The target is the 2,3-bisphosphoglycerate-dependent phosphoglycerate mutase of Oenococcus oeni, a glycolytic enzyme, possibly represented here by only part of its chain. The site took in its N-terminal strand, neighboring strands and helices, and an arginine-rich patch.

Target sequence: MSKLVLIRHGESTANHDNIFTGWTDVPLTEKGISQAHVAGKQLAHSGIDFDIVYTSMLQRAIITSYIILNEINQAWLPIVKSWRLNERHYGALRGLNKAETAQKYGDTQVREWRRSYTTVPPLLGHEESSERYLKLGIKEPLGESAEMSWKR

Starting binder, a 67-residue minibinder: GRRVRTVNVDGEEVEVTVELSDDGKTLYISVESDTEKQVYRLELKDYDPDIEQAYIIVLDGIYVIID

This is the structural model for those sequences.
């Protein structure tokens, strides 16, 4: 019987500052690093011998996976970094403070952008894909609904 | 199969849904709270239904052990 463990990445600077991130590649905070160590120690205590790790292309998830693998003494495991695990792209909301955005557009509108399956955020007018995505033949989106992120 | 777990993250209830495709090669993940929804479709590398395997998936959501 196969086992699946879903892990939350540690706190990022965007979580700390309450900012829409999506594909913005922000680092972990010191608290986020500590959270990853705690998660790793809990998994080490579980006694599960893992076979593979899946993570996003974003450093907050990748670094969390490194810390966990070190804590469980399985640093050699393959890590699959998949853009399909990236947080969905928040378009023109990227970089905005969530509370300030709610003050400007209303709580209902922000909730719809964050929760609705089909609602698309305001799109960026233009976007140049990061080299990491160009090497994979992937064009970075201008914004995504949850539906668009699932279907990619 | 489809599995659903509800966990509390910083005072907010988060519902995590995980579904494995019939051929075992695709994993569907939904993470939903009152404030946010994220969904993922992941192709599992080298899945073999005849052997027991253990996977870690690192997301923006909460961690959940599913057996």
């Amino acid at each position: 019987m196969s086992k699946l463990v879903l892990i939350r990445h540690g706190e990022s600077t965007a979580n700390h500052d309450n900012i829409f991130t999506g594909w913005t590649d922000v680092p972990l905070t010191e608290k986020g690093i500590s959270q990853a160590h705690v998660a790793g120690k809990q998994l080490a205590h579980s006694g599960i011998d893992f076979d593979i790790v899946y993570t996003s292309m974003l450093q907050r998830a990748i670094i969390t996976s490194y810390i966990i693998l070190n804590e469980i003494n399985q640093a050699w495991l393959p890590i699959v970094k998949s853009w399909r695990l990236n947080e969905r792209h928040y378009g023109a909301l990227r970089g905005l403070n969530k509370a300030e955005t709610a003050q400007k557009y209303g709580d209902t509108q922000v909730r719809e952008w964050r929760r609705s399956y089909t609602t698309v955020p305001p799109l960026l007018g233009h976007e140049e894909s990061s080299e990491r995505y160009l090497k994979l033949g992937i064009k970075e989106p201008l914004g995504e609904s949850a539906e668009m992120s699932w279907k990619r | 199969g489809r599995r659903v777990r509800t966990v509390n993250v910083d005072g907010e209830e988060v519902e995590v849904t995980v579904e494995l495709s019939d051929d075992g090669k695709t994993l569907y993940i939904s993470v939903e709270s009152d404030t946010e929804k994220q969904v993922y479709r992941l192709e599992l590398k080298d899945y073999d239904p005849d052997i027991e395997q253990a996977y870690i998936i690192v997301l923006d959501g909460i961690y959940v052990i599913i057996d």

All structures and outcomes here were computed, not measured in an assay. At each step a script made several changes to the binder, and the result was compared with the working design, the best so far.

With Lys37Leu + Ala54Val + Ile62Val present, the binder's predicted hold stayed about the same. Leu37 added packing on target Tyr117 and Ala146, Val54 reached target Lys3, and Val62 formed backbone hydrogen bonds with target Ile7 and Arg8. Binder Gln38, however, lost its hydrogen bond to target Tyr90. The starting design was retained.

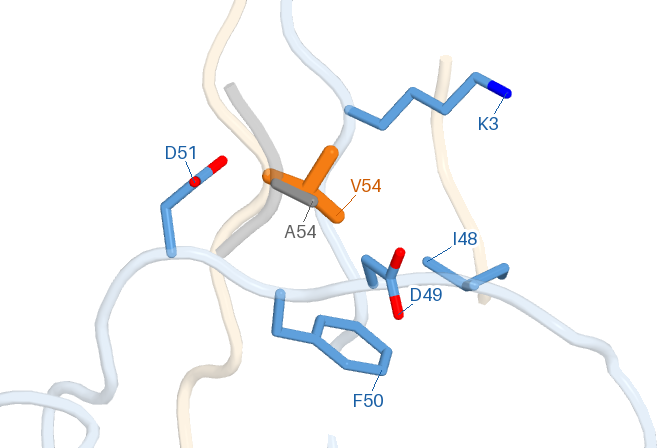
Ala54Val near target Lys3, Phe50 and Asp51, with the old side chain gray, the new one orange and target residues blue. Only one of the repeated predictions is pictured each time, with dashes for its possible hydrogen bonds; the text goes by what most predictions agree on, which may be fewer bonds.

Compared with the working design, Glu36Ser + Tyr40Ile + Val58Phe showed a loss of predicted affinity. Ser36 gave up the glutamate's links to target Arg114 and Tyr90, while Ile40 still rested on target Leu85. In the binder's fifth strand, Phe58 traded target His9 and Ala61 for Ile7, Val53 and Ile68, perhaps because the ring could not fit where valine had. None was kept.

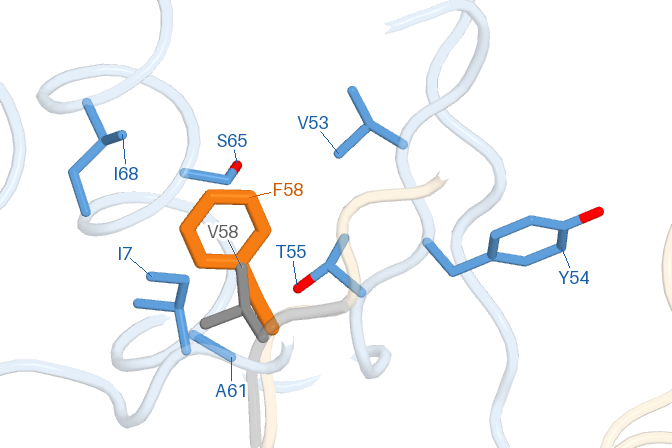
Val58Phe with target Ile7, Thr55, Ala61, Ser65 and Ile68.

Thr35Ser + Tyr55Met + Ile62Val was evaluated next, and the prediction was favorable. Loop residue 35 remained peripheral. Met55 preserved the strand pairing and the packing on target Leu4 and Tyr54, though not Ile52. Val62 now lay against target Leu6 and bonded to the backbone of Arg8. Flexible methionine may suit the space between strands, but no single change could be credited. This became the working design.

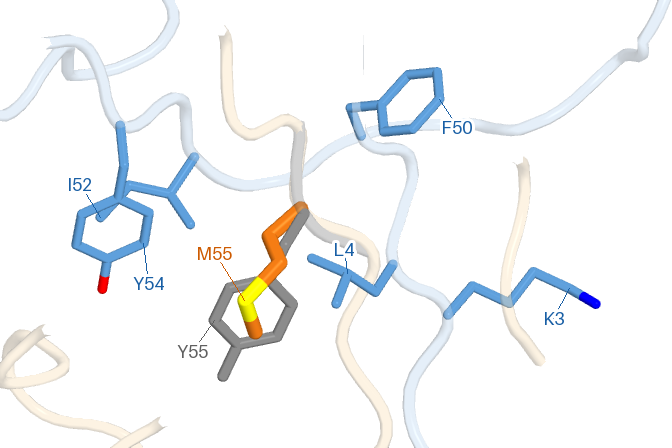
Tyr55Met with target Leu4, Ile52 and Tyr54.

Once Val9Ala + Tyr28Trp + Gln53Leu was introduced, the modelled hold loosened. Ala9 still touched target Arg8, and Trp28 still met target Trp150. Leu53 kept its backbone bonds but set a nonpolar group against charged target Asp51, plausibly a poor match. Binder Asp10 also lost its salt bridge to target Arg8. The set was dropped.

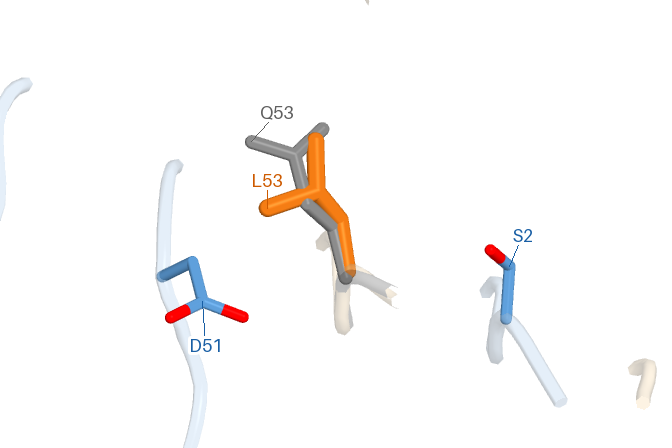
Gln53Leu beside target Ser2 and Asp51.

Relative to the working design, Glu36Gln + Gln53Leu + Asp67Met also lost predicted affinity. Gln36 no longer engaged target Arg114 or Tyr90, and Leu53 again met target Asp51. At the binder's C-terminus, Met67 exchanged a salt bridge with target Lys3 for contact with Leu4. Removing acids from beside basic partners may have contributed, and the changes were discarded.

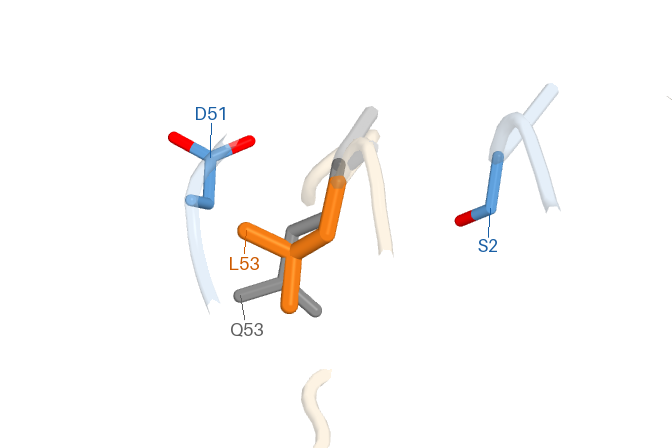
Gln53Leu with target Ser2 and Asp51.

For Tyr40Ile + Tyr63Leu, the computed verdict was unfavorable. Ile40 kept contact with target Leu85, and Leu63 packed on target Ile7, which the loop tyrosine had only grazed. Elsewhere, the binder's salt bridges from Asp34 to target Arg111 and from Glu36 to target Arg114 disappeared. The local contacts did not explain the decline, and neither change was kept.

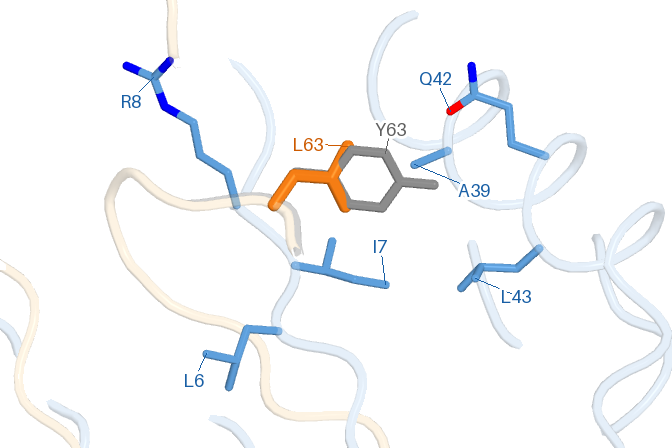
Tyr63Leu near target Leu6, Ile7 and Arg8.

With Val62Asp + Tyr63Trp in place, the predicted grip weakened. Trp63 spread over target Val5, Ile7 and Leu43, but Asp62 lost valine's packing on target Leu6 and its backbone bond to Arg8. A carboxylate probably suited that leucine surface poorly, and it formed no salt bridge with the arginine. Both were rejected.

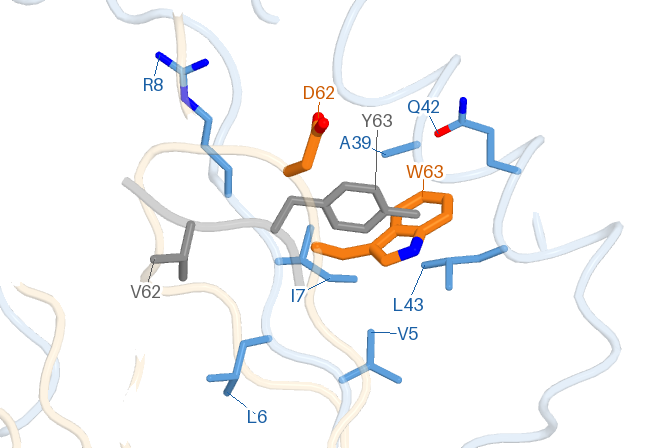
Val62Asp + Tyr63Trp with target Val5, Leu6, Ile7, Arg8 and Leu43.

Against the working design, Leu42Phe + Val58Met + Val62Arg showed lower predicted affinity. Phe42 retained target Tyr54 and Leu85 as partners. Met58 lost all of valine's packing, and its backbone bonding moved from target Tyr54 to Ile7 and His9, suggesting disturbed strand pairing. Arg62 put a positive charge beside target Arg8. The working design stood.

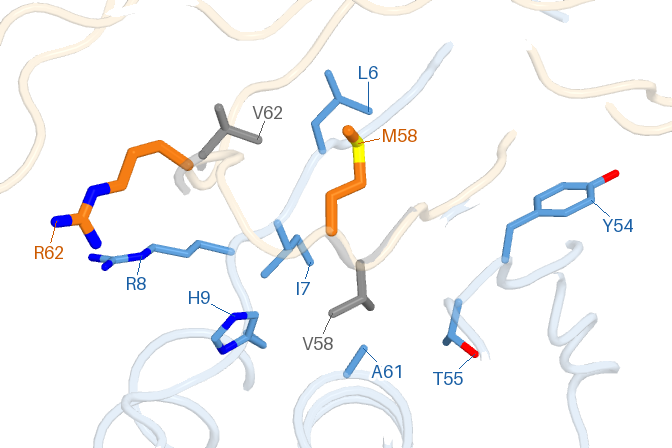
Val58Met + Val62Arg with target Ile7, Arg8, His9 and Tyr54.

Tyr40Met + Leu42Val + Leu59Gln was assessed, and the prediction was unfavorable. Met40 and Val42 kept their partners. Polar Gln59 left target Leu85 for His9 and Glu87, giving up leucine's backbone pairing with target Ile7 and His9. The binder also shifted on the target, so the new hydrogen bonds may have come at the expense of overall fit. Nothing was carried forward.

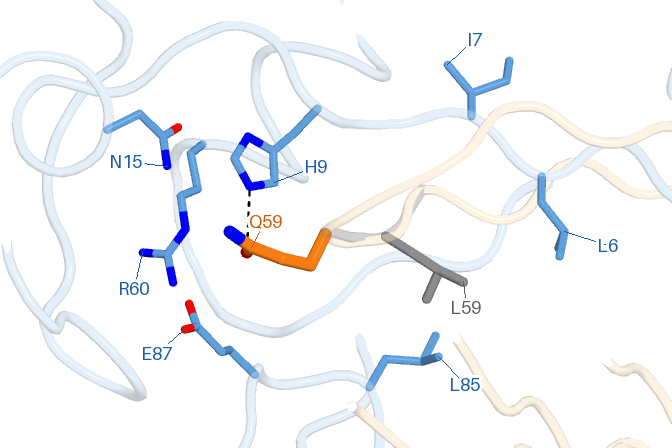
Leu59Gln with target Ile7, His9, Leu85 and Glu87.

With Lys37Leu + Tyr63Asn present, the predicted hold tightened. In the fourth strand, Leu37 added packing on target Tyr117 and Ala146 and removed a positive charge from beside target Arg115. Asn63 touched target Ile7 and hydrogen-bonded to the backbone of Arg8, which a leucine there had not done. Lys37Leu had earlier belonged to a neutral set, so the gain may have depended on Asn63 or on context. Both entered the working design.

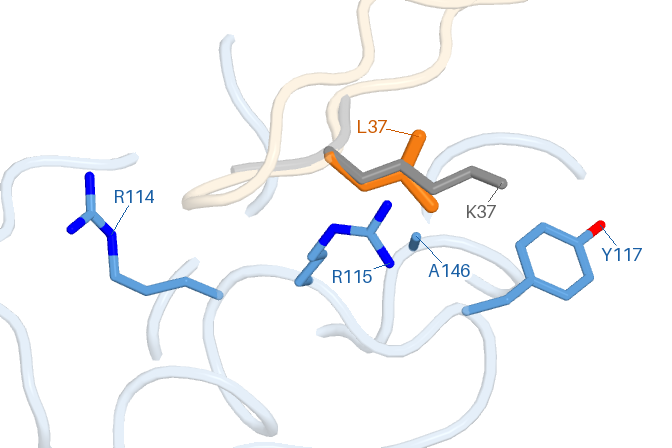
Lys37Leu with target Arg114, Arg115, Tyr117 and Ala146.

Compared with that design, Ser35Glu + Val58Ala + Val64Lys showed a large loss of predicted affinity. Glu35 gained a salt bridge to target Arg114, but Ala58 lost the packing on target His9, Thr55, Ala61, Thr64 and Ser65, along with the backbone bond to Tyr54. Lys64 stopped packing on target Leu6. The lost nonpolar contact probably outweighed the new ion pair, and the set was discarded.

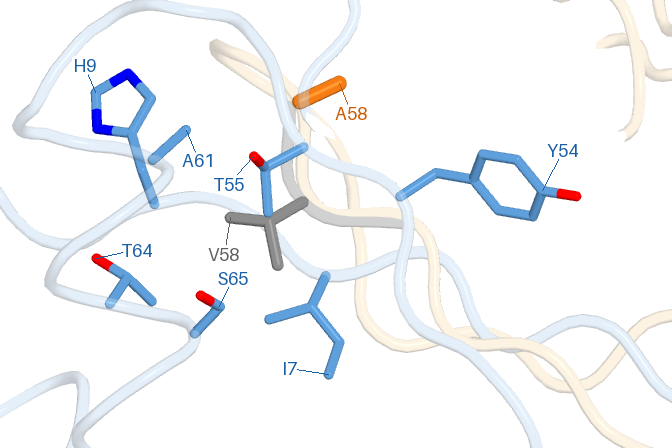
Val58Ala with target His9, Thr55, Ala61, Thr64 and Ser65.

Leu42Met + Met55Asp + Ile57Tyr was evaluated, and the computed result was strongly unfavorable. Met42 added target Ser82 to its partners, while Tyr57 lost target Leu85. Asp55 stopped packing on target Leu4 and brought a negative charge near target Asp51. Strand pairing survived, so charge in a nonpolar seam, or crowding by the tyrosine, seemed the likelier cause. None was kept.

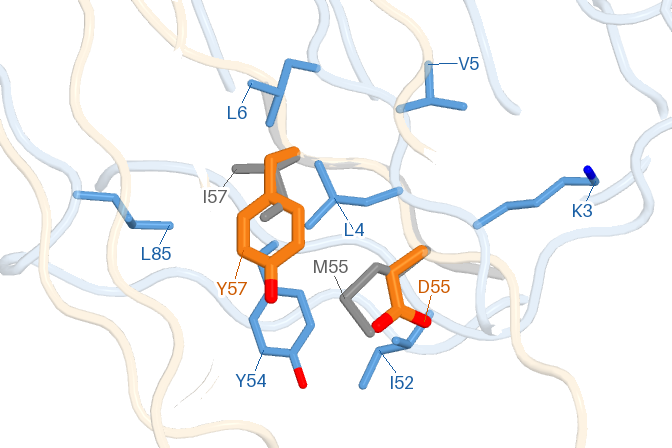
Met55Asp + Ile57Tyr with target Leu4, Leu6, Tyr54 and Leu85.

When Leu37Tyr + Leu42Lys + Ile56Tyr was added, the modelled hold loosened. Tyr37 reproduced leucine's contacts, and Lys42 placed a charge by target Tyr54 and Leu85. Tyr56 reached beyond target Phe50 and Val53 to Val5, Ile7, Ser65, Ile68 and Leu69. That wider contact did not rescue the set, perhaps because of crowding or the cost of burying lysine, and it was dropped.

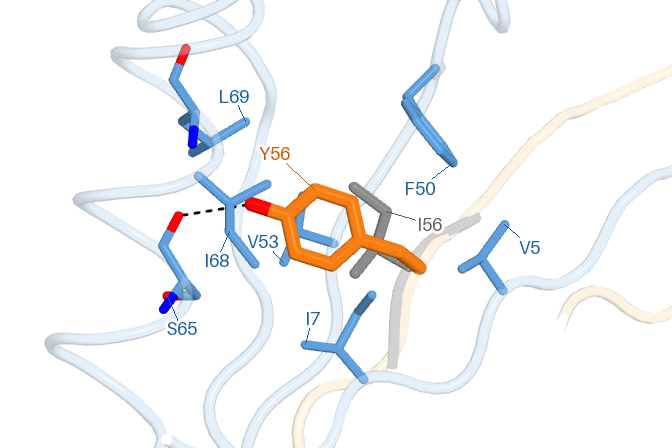
Ile56Tyr among target Val5, Ile7, Phe50, Val53, Ser65 and Ile68.

Beside the working design, Lys45Arg + Asp67Arg showed reduced predicted affinity. Arg45 kept the loop's contacts with target Tyr54 and Val80. Arg67 lost the salt bridge to target Lys3 and made little contact, so charge reversal was a plausible cause, although binder Asp60 also lost its bridge to target Arg8. Neither was retained.

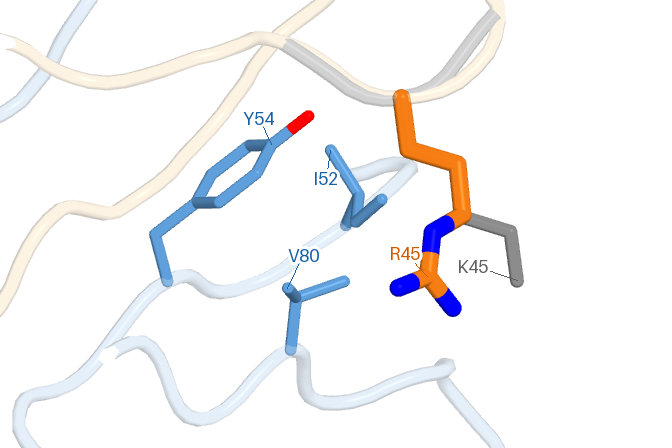
Lys45Arg with target Ile52, Tyr54 and Val80.

For Leu37Trp + Leu44Phe + Ala54Asn, the computed call was unfavorable. Trp37 lost target Ala146, while Phe44 stayed on target Tyr54. Asn54 added hydrogen bonds to the backbones of target Lys3 and Asp49, but binder Lys45 let go of target Tyr54 and Val80. The larger ring at 44 may have displaced its neighbor. The working design remained.

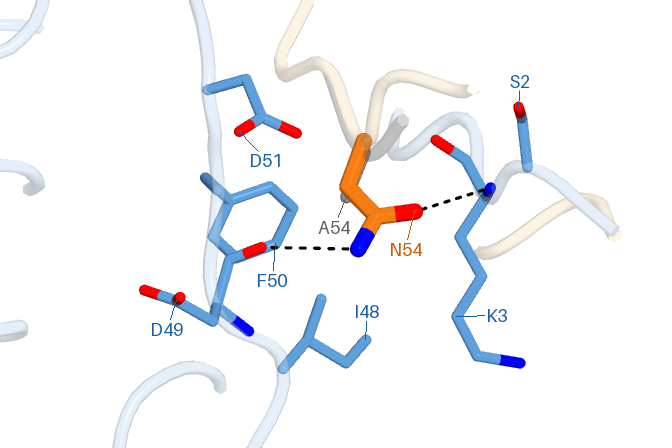
Ala54Asn with target Lys3, Ile48, Asp49, Phe50 and Asp51.

With Glu32Gln + Arg41Pro + Ile66Phe present, the predicted hold strengthened. Gln32 stayed against target Arg115 without the salt bridge, and Phe66 preserved the contacts with target Leu4. Pro41 replaced arginine's hydrogen bonds with packing on target Arg84, Ser149, Trp150 and Arg152. Removing the positive charge may have helped, since binder Glu43 now formed a salt bridge with target Arg84. All three were carried forward.

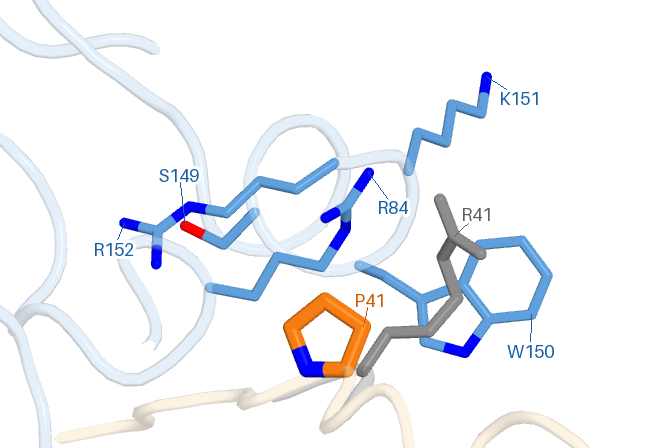
Arg41Pro with target Arg84, Ser149, Trp150 and Arg152.

Compared with this design, Glu36Met + Leu44Val + Glu52Lys showed a steep fall in predicted affinity. Previously, Glu36 had engaged target Tyr90 and Arg114, Leu44 had rested on target Tyr54, and Glu52 had contacted target Met1. The variant could not be placed reliably on the target, so contacts offered no explanation. It was rejected.

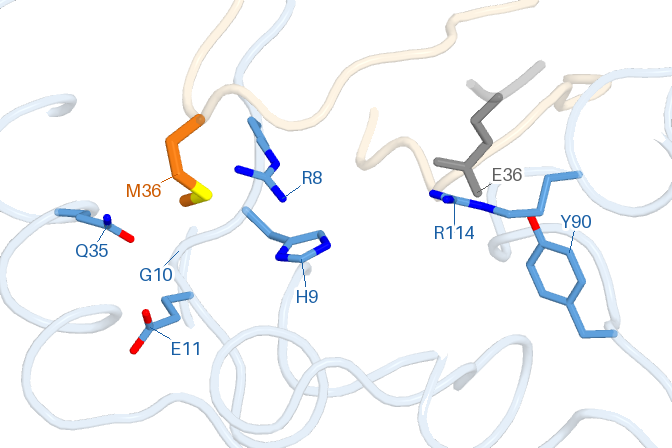
Glu36Met near target Tyr90 and Arg114, with the variant laid onto the earlier design's pose.

Glu36Arg + Ile56Leu + Ile57Val was evaluated, and the prediction was neutral. Arg36 lost the links to target Tyr90 and the charge of Arg114, and sat near the like charges of target Arg8 and Arg114. Leu56 added packing on target Val5 and Ile7, while Val57 lost target Leu6. Either these effects offset each other, or the glutamate mattered less than earlier steps suggested. The working design stayed.

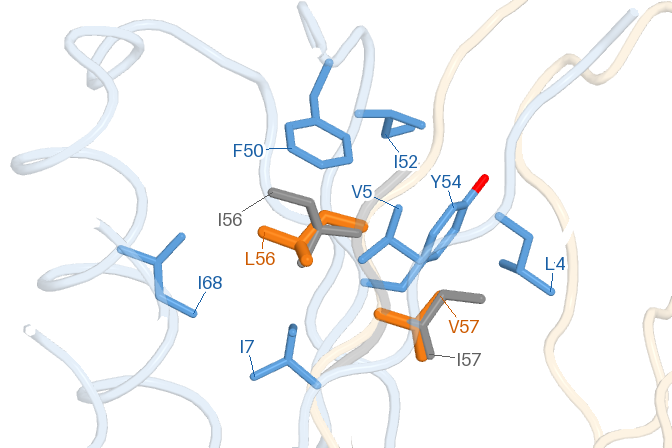
Ile56Leu + Ile57Val with target Val5, Ile7, Phe50 and Tyr54.

The best design combined Glu32Gln + Thr35Ser + Lys37Leu + Arg41Pro + Tyr55Met + Ile62Val + Tyr63Asn + Ile66Phe. It was predicted to bind far better than the start, with a confidently modelled interface.

Final binder: GRRVRTVNVDGEEVEVTVELSDDGKTLYISVQSDSELQVYPLELKDYDPDIEQAMIIVLDGVNVIFD

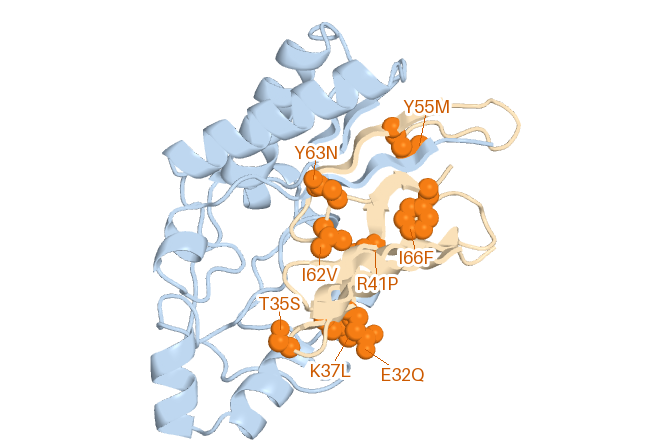
The final complex, with the target pale blue, the binder pale orange and side chains that differ from the start as orange spheres.

Because changes came in groups, each preference remained an inference. The predictions favored a binder whose residues 53 to 59 paired with both the target's N-terminal strand and its Asp51 to Tyr54 stretch, with binder residues 64 and 66 securing the N-terminal strand's other edge. They favored moderately sized nonpolar side chains along this seam: methionine at binder position 55, aliphatic residues at 56 and 57, and valine at 58, where larger and smaller replacements appeared only in weaker designs. Leucine at 42, 44 and 59 and valine at 62 and 64 completed the pattern.

Around that core, the predictions favored binder Leu37 against target Tyr117 and Ala146, Pro41 near target Arg84, and Asn63 at the backbone of target Arg8. They also favored keeping binder Asp67 by target Lys3 and, less firmly, Glu36 by target Arg114. They disfavored charged residues at binder positions 42, 55, 62 and 64, and bulky substitutions that added contact without preserving the fit.